Student: What is the target, and where does the binder sit?

Tutor: It is a GntR family DNA-binding transcriptional regulator from Streptosporangium, possibly just one domain. An antibody Fv sits on a patch of helices and loops that mixes arginines with hydrophobic side chains.

Student: Here is the target sequence: MTIDPTSHEPRYRQLARLLRERIDAGDYRPGQRLPSEERLEQIYGLGRNAVRDALRILKAEGVVRTVTGSGSYVRGRQEVTMVRVTSGAVIATRMPTAEERQALGLDEGVALFVVERPGQEPEVLAGDRTTLIVE

And the starting Fv: VH: EVQLVESGGGLVQPGGSLRLSCAASEFTVSNYVMSWVRQAPGKGLEWVSVIFLSGKTSYADSVKGRFTISRDSSKNTLYLQMNSLRAEDTAVYYCARGNDYLAIDYWGQGTLVTVSS VL: DIQMTQPPSPLFASVGDRVTITCRASQSIKDYVAWYQQKPGKAPKLLIYKADDLQSGVPSRFSGSGSETEFTLTISSLQPDDFATYYCQQDSKTPFTFGQGTKVEIK

A model of the two together, with the target as the first chain:
Amino acid sequence: MTIDPTSHEPRYRQLARLLRERIDAGDYRPGQRLPSEERLEQIYGLGRNAVRDALRILKAEGVVRTVTGSGSYVRGRQEVTMVRVTSGAVIATRMPTAEERQALGLDEGVALFVVERPGQEPEVLAGDRTTLIVE
Amino acid sequence: EVQLVESGGGLVQPGGSLRLSCAASEFTVSNYVMSWVRQAPGKGLEWVSVIFLSGKTSYADSVKGRFTISRDSSKNTLYLQMNSLRAEDTAVYYCARGNDYLAIDYWGQGTLVTVSS
Amino acid sequence: DIQMTQPPSPLFASVGDRVTITCRASQSIKDYVAWYQQKPGKAPKLLIYKADDLQSGVPSRFSGSGSETEFTLTISSLQPDDFATYYCQQDSKTPFTFGQGTKVEIK
């Protein structure tokens, strides 16, 4: 698959889709470092901003994570915690505070579930490793 | 498994032309950076040409203007058109697939081109 | 063009030796270096890419190091299968030049 300059899809979205498909196919394994931005520009014939925008999409989708000074990495597989939610509970989402991000080891872009149950303290759960089951 | 099979080598006189083919299996040539690398008898490796995913090409100065790299996705084949051949073009020509870091992770077996009167 | 310089051939060694082969670039190329092994009559085989990443299926006795202009391939304990010619290649800018090769021969 290659970038089609005649497509209605912007080039950075095409690159994001191509990289996602390769990650899903196992061409890049969990924890593996992606090629540098410079290398991606060279291989795909794209400008720096297009490459950065494609990587930004993958980061926002939770497919990759970025380590400053080191590059972009395929996000590792996370064990998902099942949390049961029953009638009367209130579920909300929000971004973590800096303290919560550090304490929970949250990557950039990961949101929290906040589960409020009657008579209980709110339960704060990492959005990238929690599945809520409604019963 | 990934395979690259070169063909089209042979004996040709100076000034002649030859087209090398590289049939690929288990991958699509247009999805990878593809190259030609040559090795004169008893000598080291010499990079010849590359075609990037965008279709952009580049050539070693020694072959620029005489050689043309191309690919045909319908036949899953890489080509090297060699014109105005010279004695110094005598070599084994390898078809090469680049990984995403441009290192060559798969090589063909090579095809010998001999340019001699 | 970027020149890649390797030590003169041959390099004599015995089984069990630690062997180091250096490669020097004529200008800074970050970590854009690959190392290849070639035996007579065979196509080259990729050992190392990105200066220090080991290719899948290559024995762990092979390692790469270096950055910018000086790069090293190390064989920690030479095996009989390792007598071959070794090439470095820069893949920073076209033309993607090779070093002239270093042949490792039995002492």
């Amino acid at each position: 698959m290659t970038i089609d300059p005649t497509s209605h899809e912007p080039r950075y979205r095409q690159l994001a889709r191509l990289l996602r498909e390769r990650i899903d196919a196992g061409d890049y394994r969990p924890g593996q470092r992606l090629p540098s931005e410079e290398r991606l520009e060279q291989i795909y014939g794209l400008g720096r901003n297009a490459v950065r925008d494609a990587l930004r999409i993958l980061k926002a989708e939770g497919v990759v994570r970025t380590v400053t000074g080191s590059g972009s990495y395929v996000r590792g597989r996370q064990e998902v915690t099942m949390v049961r939610v029953t009638s009367g509970a209130v579920i909300a989402t929000r971004m973590p505070t800096a303290e919560e991000r550090q304490a929970l080891g949250l990557d950039e872009g990961v949101a929290l579930f906040v589960v409020e149950r009657p008579g209980q303290e709110p339960e704060v759960l990492a959005g990238d490793r929690t599945t809520l089951i409604v019963e | 498994e990934v395979q690259l099979v070169e063909s089209g080598g042979g004996l040709v006189q100076p000034g002649g032309s030859l087209r090398l083919s590289c049939a690929a299996s288990e991958f699509t040539v247009s999805n990878y950076v593809m190259s030609w690398v040559r090795q004169a008898p008893g000598k080291g490796l010499e990079w010849v040409s590359v075609i990037f995913l965008s279709g952009k090409t580049s050539y070693a100065d020694s072959v620029k203007g005489r050689f043309t790299i191309s690919r045909d996705s319908s036949k899953n084949t890489l080509y090297l058109q060699m014109n105005s051949l010279r004695a110094e073009d005598t070599a084994v020509y390898y078809c090469a697939r680049g990984n995403d870091y441009l290192a060559i992770d798969y090589w063909g077996q090579g095809t010998l081109v001999t340019v001699s009167s | 063009d970027i020149q890649m310089t390797q030590p003169p051939s041959p390099l004599f060694a015995s089984v069990g030796d630690r062997v180091t082969i250096t490669c020097r670039a004529s200008q800074s190329i970050k970590d854009y270096v690959a190392w290849y092994q070639q035996k007579p009559g065979k196509a080259p085989k990729l050992l190392i890419y990105k200066a220090d990443d080991l290719q899948s299926g290559v024995p762990s006795r092979f390692s790469g190091s270096g950055s910018e202009t000086e790069f090293t391939l190390t064989i920690s304990s030479l095996q009989p299968d390792d007598f071959a010619t070794y090439y470095c290649q820069q893949d920073s800018k076209t033309p993607f030049t090779f070093g002239q090769g270093t042949k490792v021969e039995i002492k």

Tutor: HC and LC mark the antibody's heavy and light chains, each numbered sequentially. All structures and binding outcomes here are computed, not measured.

Student: What does HC Phe52→Tyr do, in CDR-H2?

Tutor: The mutant ranks about the same. Either ring packs against target Gln42, and the added hydroxyl finds no partner. We keep Phe.

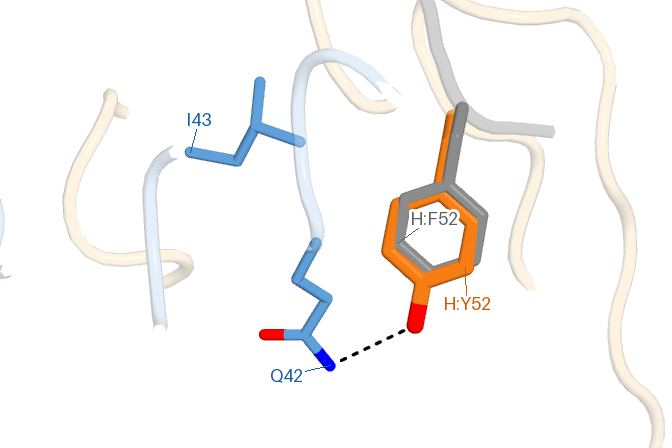
HC Phe52→Tyr beside target Gln42 and Ile43, with the old side chain gray, the new one orange and target residues blue. In every panel, a dashed line is a polar contact in that particular model; the description keeps to bonds found in a majority of the models.

Student: And HC Tyr101→Ile, in CDR-H3?

Tutor: It ranks worse. Ile preserves the packing on target Pro35 and the backbone hydrogen bond to target Arg39, but has no hydroxyl to bond to the target's Arg33 backbone.

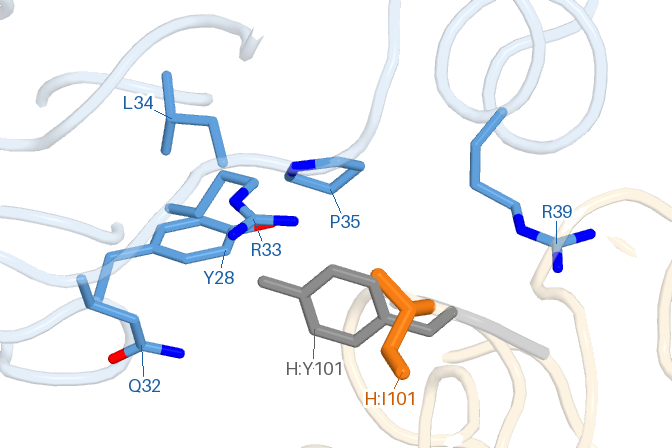
HC Tyr101→Ile near target Arg33, Pro35 and Arg39.

Student: How about HC Val33→Trp with LC Tyr32→Lys?

Tutor: The pair ranks worse. Trp, like Val, packs on target Ile43. In CDR-L1, Lys forfeits Tyr's hydrogen bonds to target Ser36 and Glu38 and brings positive charge near target Arg39. Repulsion is plausible, but surrounding contacts also shift, and either mutation could contribute.

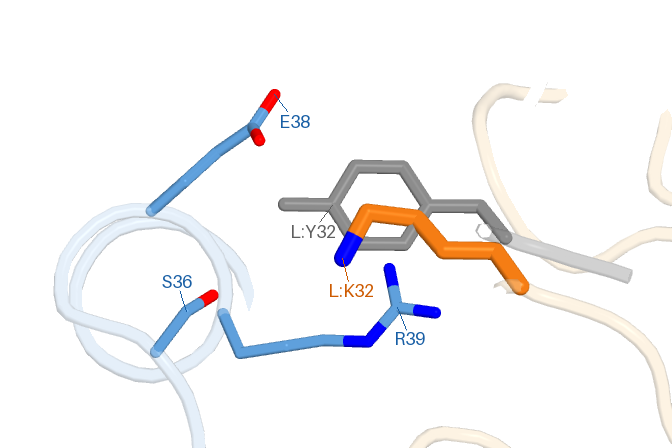
LC Tyr32→Lys near target Ser36, Glu38 and Arg39.

Student: What about HC Tyr101→Pro?

Tutor: That ranks worse. The backbone bond to target Arg39 survives, but the contacts with target Arg33 and Pro35 go. HC Asp100 also loses its salt bridge to target Arg22, so proline may distort the loop.

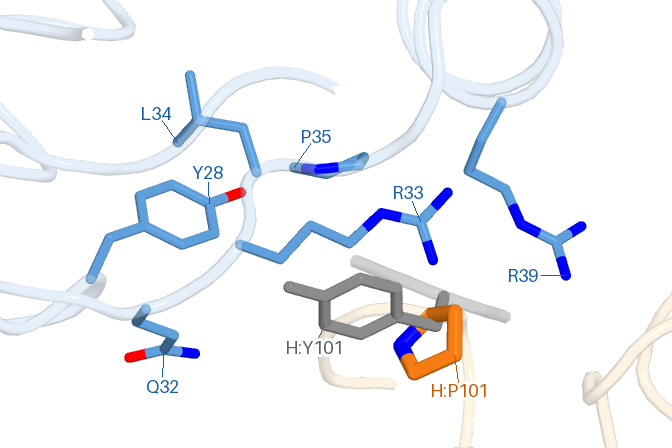
HC Tyr101→Pro near target Arg33, Pro35 and Arg39.

Student: And HC Asn31→Val together with HC Tyr101→Leu?

Tutor: This mutant ranks far worse, with no reliable placement on the target. Neither new side chain could make the old hydrogen bonds, from HC Asn31 in CDR-H1 to the target's Met1 backbone and from HC Tyr101 to its Arg33 backbone. Their shares of the loss are unknown.

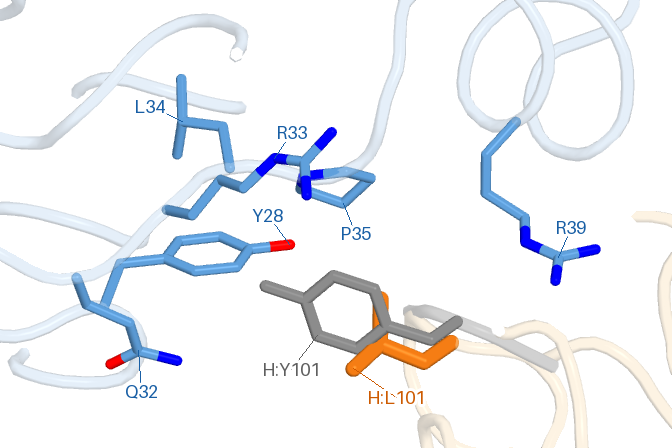
HC Tyr101→Leu with target Arg33, Pro35 and Arg39.

Student: What happens with HC Tyr101→Phe and LC Asp91→Glu?

Tutor: Together they rank worse. Phe packs on target Leu34 and Pro35 but loses the bonds to target Arg33 and Arg39. In CDR-L3, Glu keeps a backbone bond to target Arg39 but drops the salt bridge, perhaps because its extra length misplaces the charge. The starting design remains the current lead.

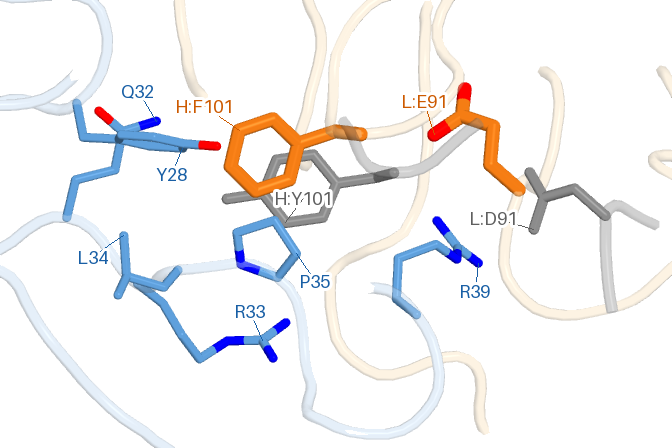
HC Tyr101→Phe and LC Asp91→Glu around target Arg33, Pro35 and Arg39.

Student: How do HC Tyr32→Asn and HC Leu53→Val fare?

Tutor: They rank better and give us the current lead. HC Tyr32 had no steady contact, and Asn only grazes target Arg22. Val gives up target Thr2 but retains the packing on target Ile43 and Tyr44 and the backbone bond to Ile43. HC Ser54 now bonds to that backbone too. Smaller side chains may let CDR-H2 settle closer, though neither mutation is tested alone.

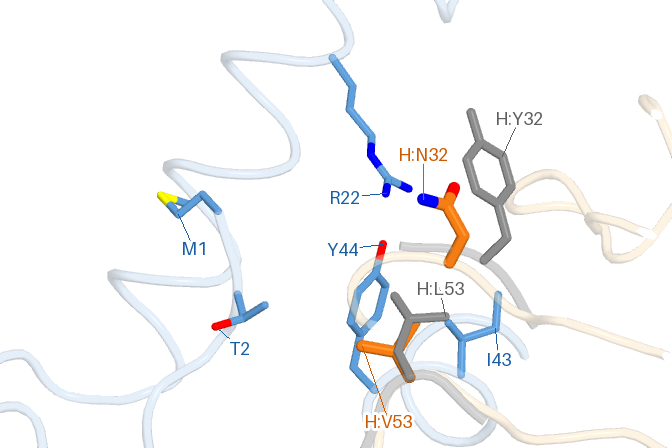
HC Leu53→Val and HC Tyr32→Asn near target Thr2, Arg22, Ile43 and Tyr44.

Student: What of HC Asn31→Ser with LC Tyr32→Asp?

Tutor: The ranking is essentially unchanged, so neither is kept. Ser preserves the bonds to target Met1 and Arg22, losing only the packing on target Thr2. Asp trades Tyr's hydrogen bonds and packing for a salt bridge to target Arg39, possibly an even exchange.

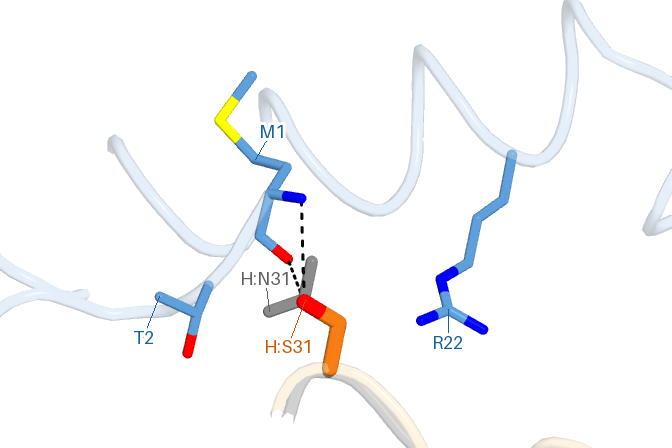
HC Asn31→Ser near target Met1, Thr2 and Arg22.

Student: And HC Asn32→Tyr with HC Leu102→Asp?

Tutor: That ranks far worse, and no dependable complex emerges. In CDR-H3, Leu packed against target Arg39 and Ile43. Since the starting design accommodates HC Tyr32, I suspect the charged Asp on that hydrophobic patch, but this pair cannot prove it.

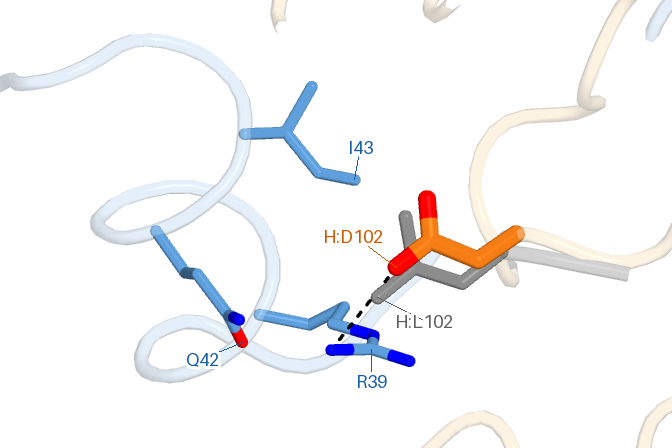
HC Leu102→Asp with target Arg39, Gln42 and Ile43.

Student: What do HC Ser54→Thr and LC Ser92→Tyr do?

Tutor: The mutant ranks far worse. In CDR-L3, Tyr makes a backbone bond to target Arg39, which Ser only brushed. But Thr merely skims target Glu41, Gln42 and Gly45, and HC positions 53 and 54 lose their backbone bonds to target Ile43.

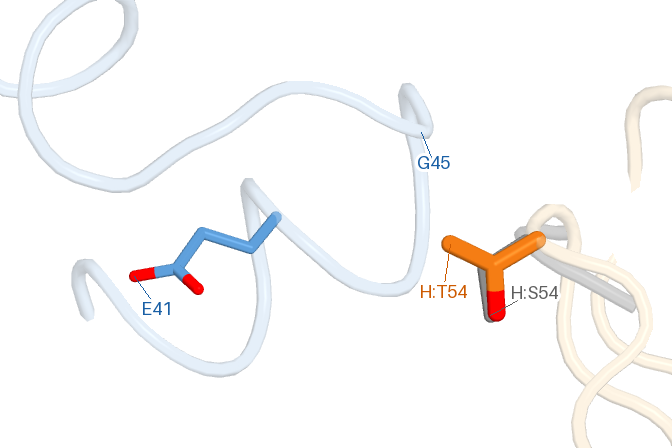
HC Ser54→Thr near target Glu41 and Gly45, with the old binder laid onto the new pose.

Student: And HC Ser54→Arg with the same LC Ser92→Tyr?

Tutor: This ranks about level with the current lead and is not kept. Arg loses the bond to target Ile43 and nears the like charge of target Arg11, but packs on target Tyr44 and Gly45 and bonds to the Gly45 backbone. Tyr makes only faint contact. Because both mutants carry it, Thr looks responsible for the previous drop. Perhaps its branch crowds the backbone, whereas flexible Arg finds other partners.

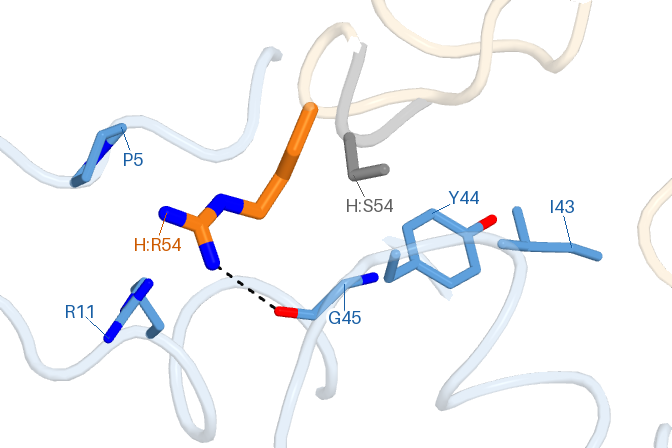
HC Ser54→Arg near target Arg11, Ile43, Tyr44 and Gly45.

Student: How about HC Leu102→Ile and LC Tyr32→Phe?

Tutor: These rank worse. Ile still packs on target Arg39 and Ile43, while Phe packs on target Glu38 and Arg39 without Tyr's hydrogen bonds to target Ser36 and Glu38. The missing hydroxyl may matter, as may Ile's different shape.

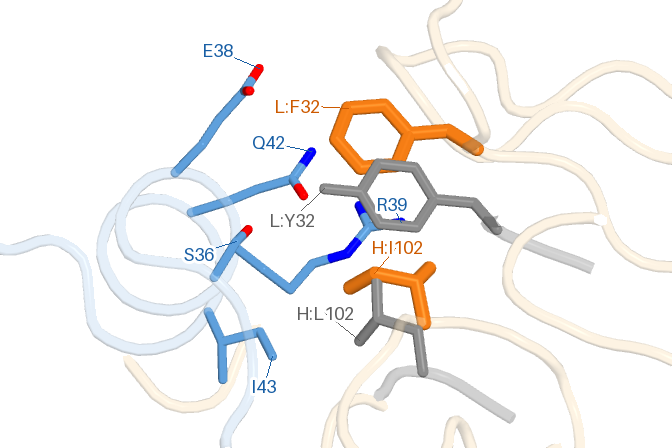
HC Leu102→Ile and LC Tyr32→Phe around target Ser36, Glu38, Arg39 and Ile43.

Student: What does HC Asp100→Gly do, in CDR-H3?

Tutor: It ranks better and becomes the current lead. Asp had a salt bridge to target Arg22, hydrogen bonds to target Tyr28 and Tyr44, and packing on Tyr28. Gly has just a backbone bond to Tyr28, so the contacts don't explain the gain. Glycine may relieve crowding or permit a more comfortable loop shape.

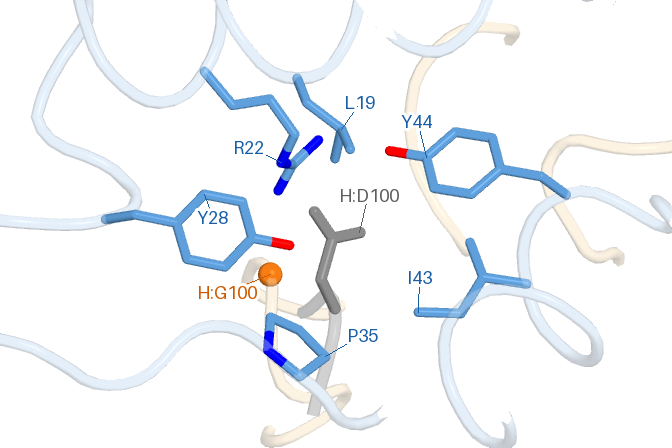
HC Asp100→Gly near target Arg22, Tyr28 and Tyr44.

Student: And HC Asn31→Ser with HC Ser54→Gly?

Tutor: The pair ranks better, and both join the current lead. Ser keeps Asn's contacts with target Met1 and Arg22. Gly sheds packing on target Tyr44 but holds the backbone bond to target Ile43. Elsewhere, LC Lys50 no longer sits near the like charge of target Arg33. That relief or an easier turn in CDR-H2 might help, but neither mutation is isolated.

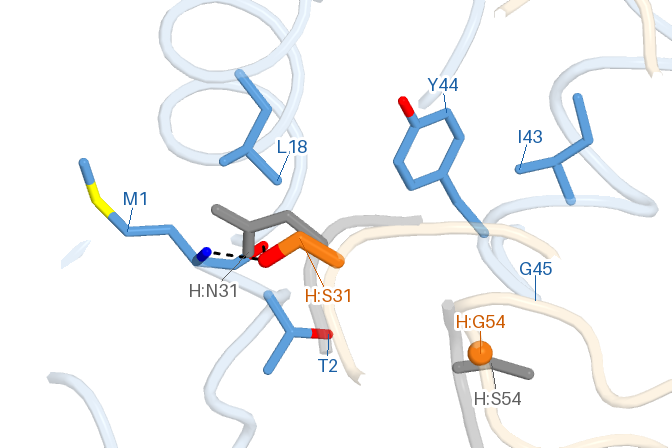
HC Asn31→Ser and HC Ser54→Gly near target Met1, Ile43 and Tyr44.

Student: What about HC Gly100→Ile?

Tutor: It ranks far worse. Ile packs on target Tyr28 and Pro35, but the backbone bond to Tyr28 disappears, as does HC Tyr101's bond to target Gln32. LC Asp53 gains a salt bridge to target Arg29, while LC Lys50 again approaches target Arg33. The bulk probably displaces the loop.

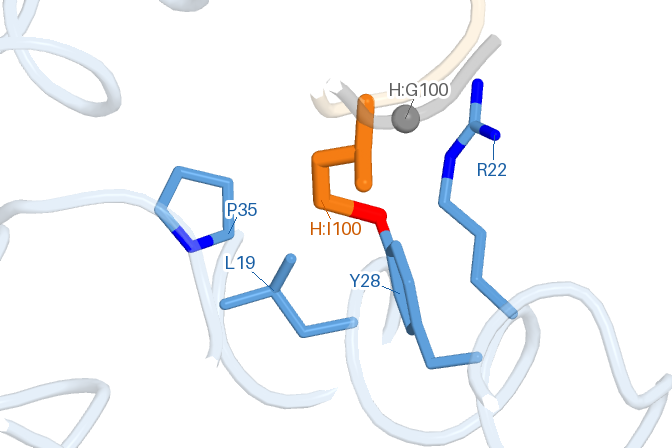
HC Gly100→Ile near target Arg22, Tyr28 and Pro35.

Student: Which design is best overall?

Tutor: The one carrying HC Asn31→Ser, Tyr32→Asn, Leu53→Val, Ser54→Gly and Asp100→Gly, with LC unchanged. It ranks far better than the start, and its interface is predicted with confidence.

Its sequence is: VH: EVQLVESGGGLVQPGGSLRLSCAASEFTVSSNVMSWVRQAPGKGLEWVSVIFVGGKTSYADSVKGRFTISRDSSKNTLYLQMNSLRAEDTAVYYCARGNGYLAIDYWGQGTLVTVSS VL: DIQMTQPPSPLFASVGDRVTITCRASQSIKDYVAWYQQKPGKAPKLLIYKADDLQSGVPSRFSGSGSETEFTLTISSLQPDDFATYYCQQDSKTPFTFGQGTKVEIK

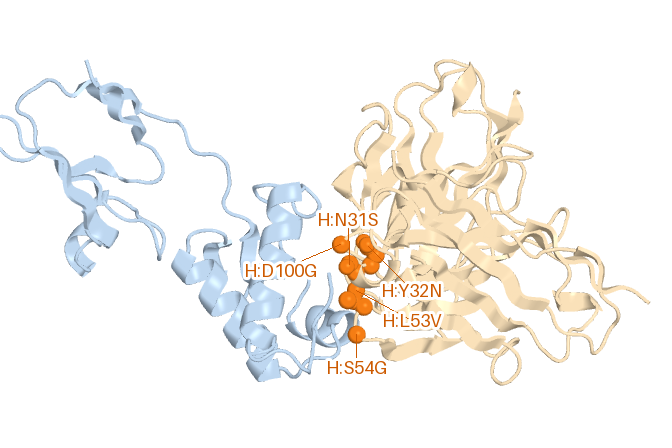
The whole final complex, with the target pale blue, the binder pale orange and side chains that differ from the start as orange spheres.

Student: So what does this target want from a binder?

Tutor: The predictions favor hydrophobic cover for target Ile43, supplied by HC Val33, Phe52, Val53 and Leu102, with backbone bonds to it from HC Val53 and Gly54. They favor tyrosine at HC 101, packing on target Tyr28 and Pro35 and bonding to target Gln32 and the Arg33 backbone. Small polar residues at HC 31 and 32 suit target Met1 and Arg22, and glycine does best of those tried at HC 100. LC Asp91 and Asp31 pair with target Arg39 and Arg33, while LC Tyr49 and Asp53 bond to target Gln32.

They disfavor Thr at HC 54, Ile at HC 100 and replacing HC Tyr101. Less certainly, they argue against charge at HC 102 and positive charge facing target Arg39. Room for the loops to bond through their backbones appears to matter more than extra side-chain contact.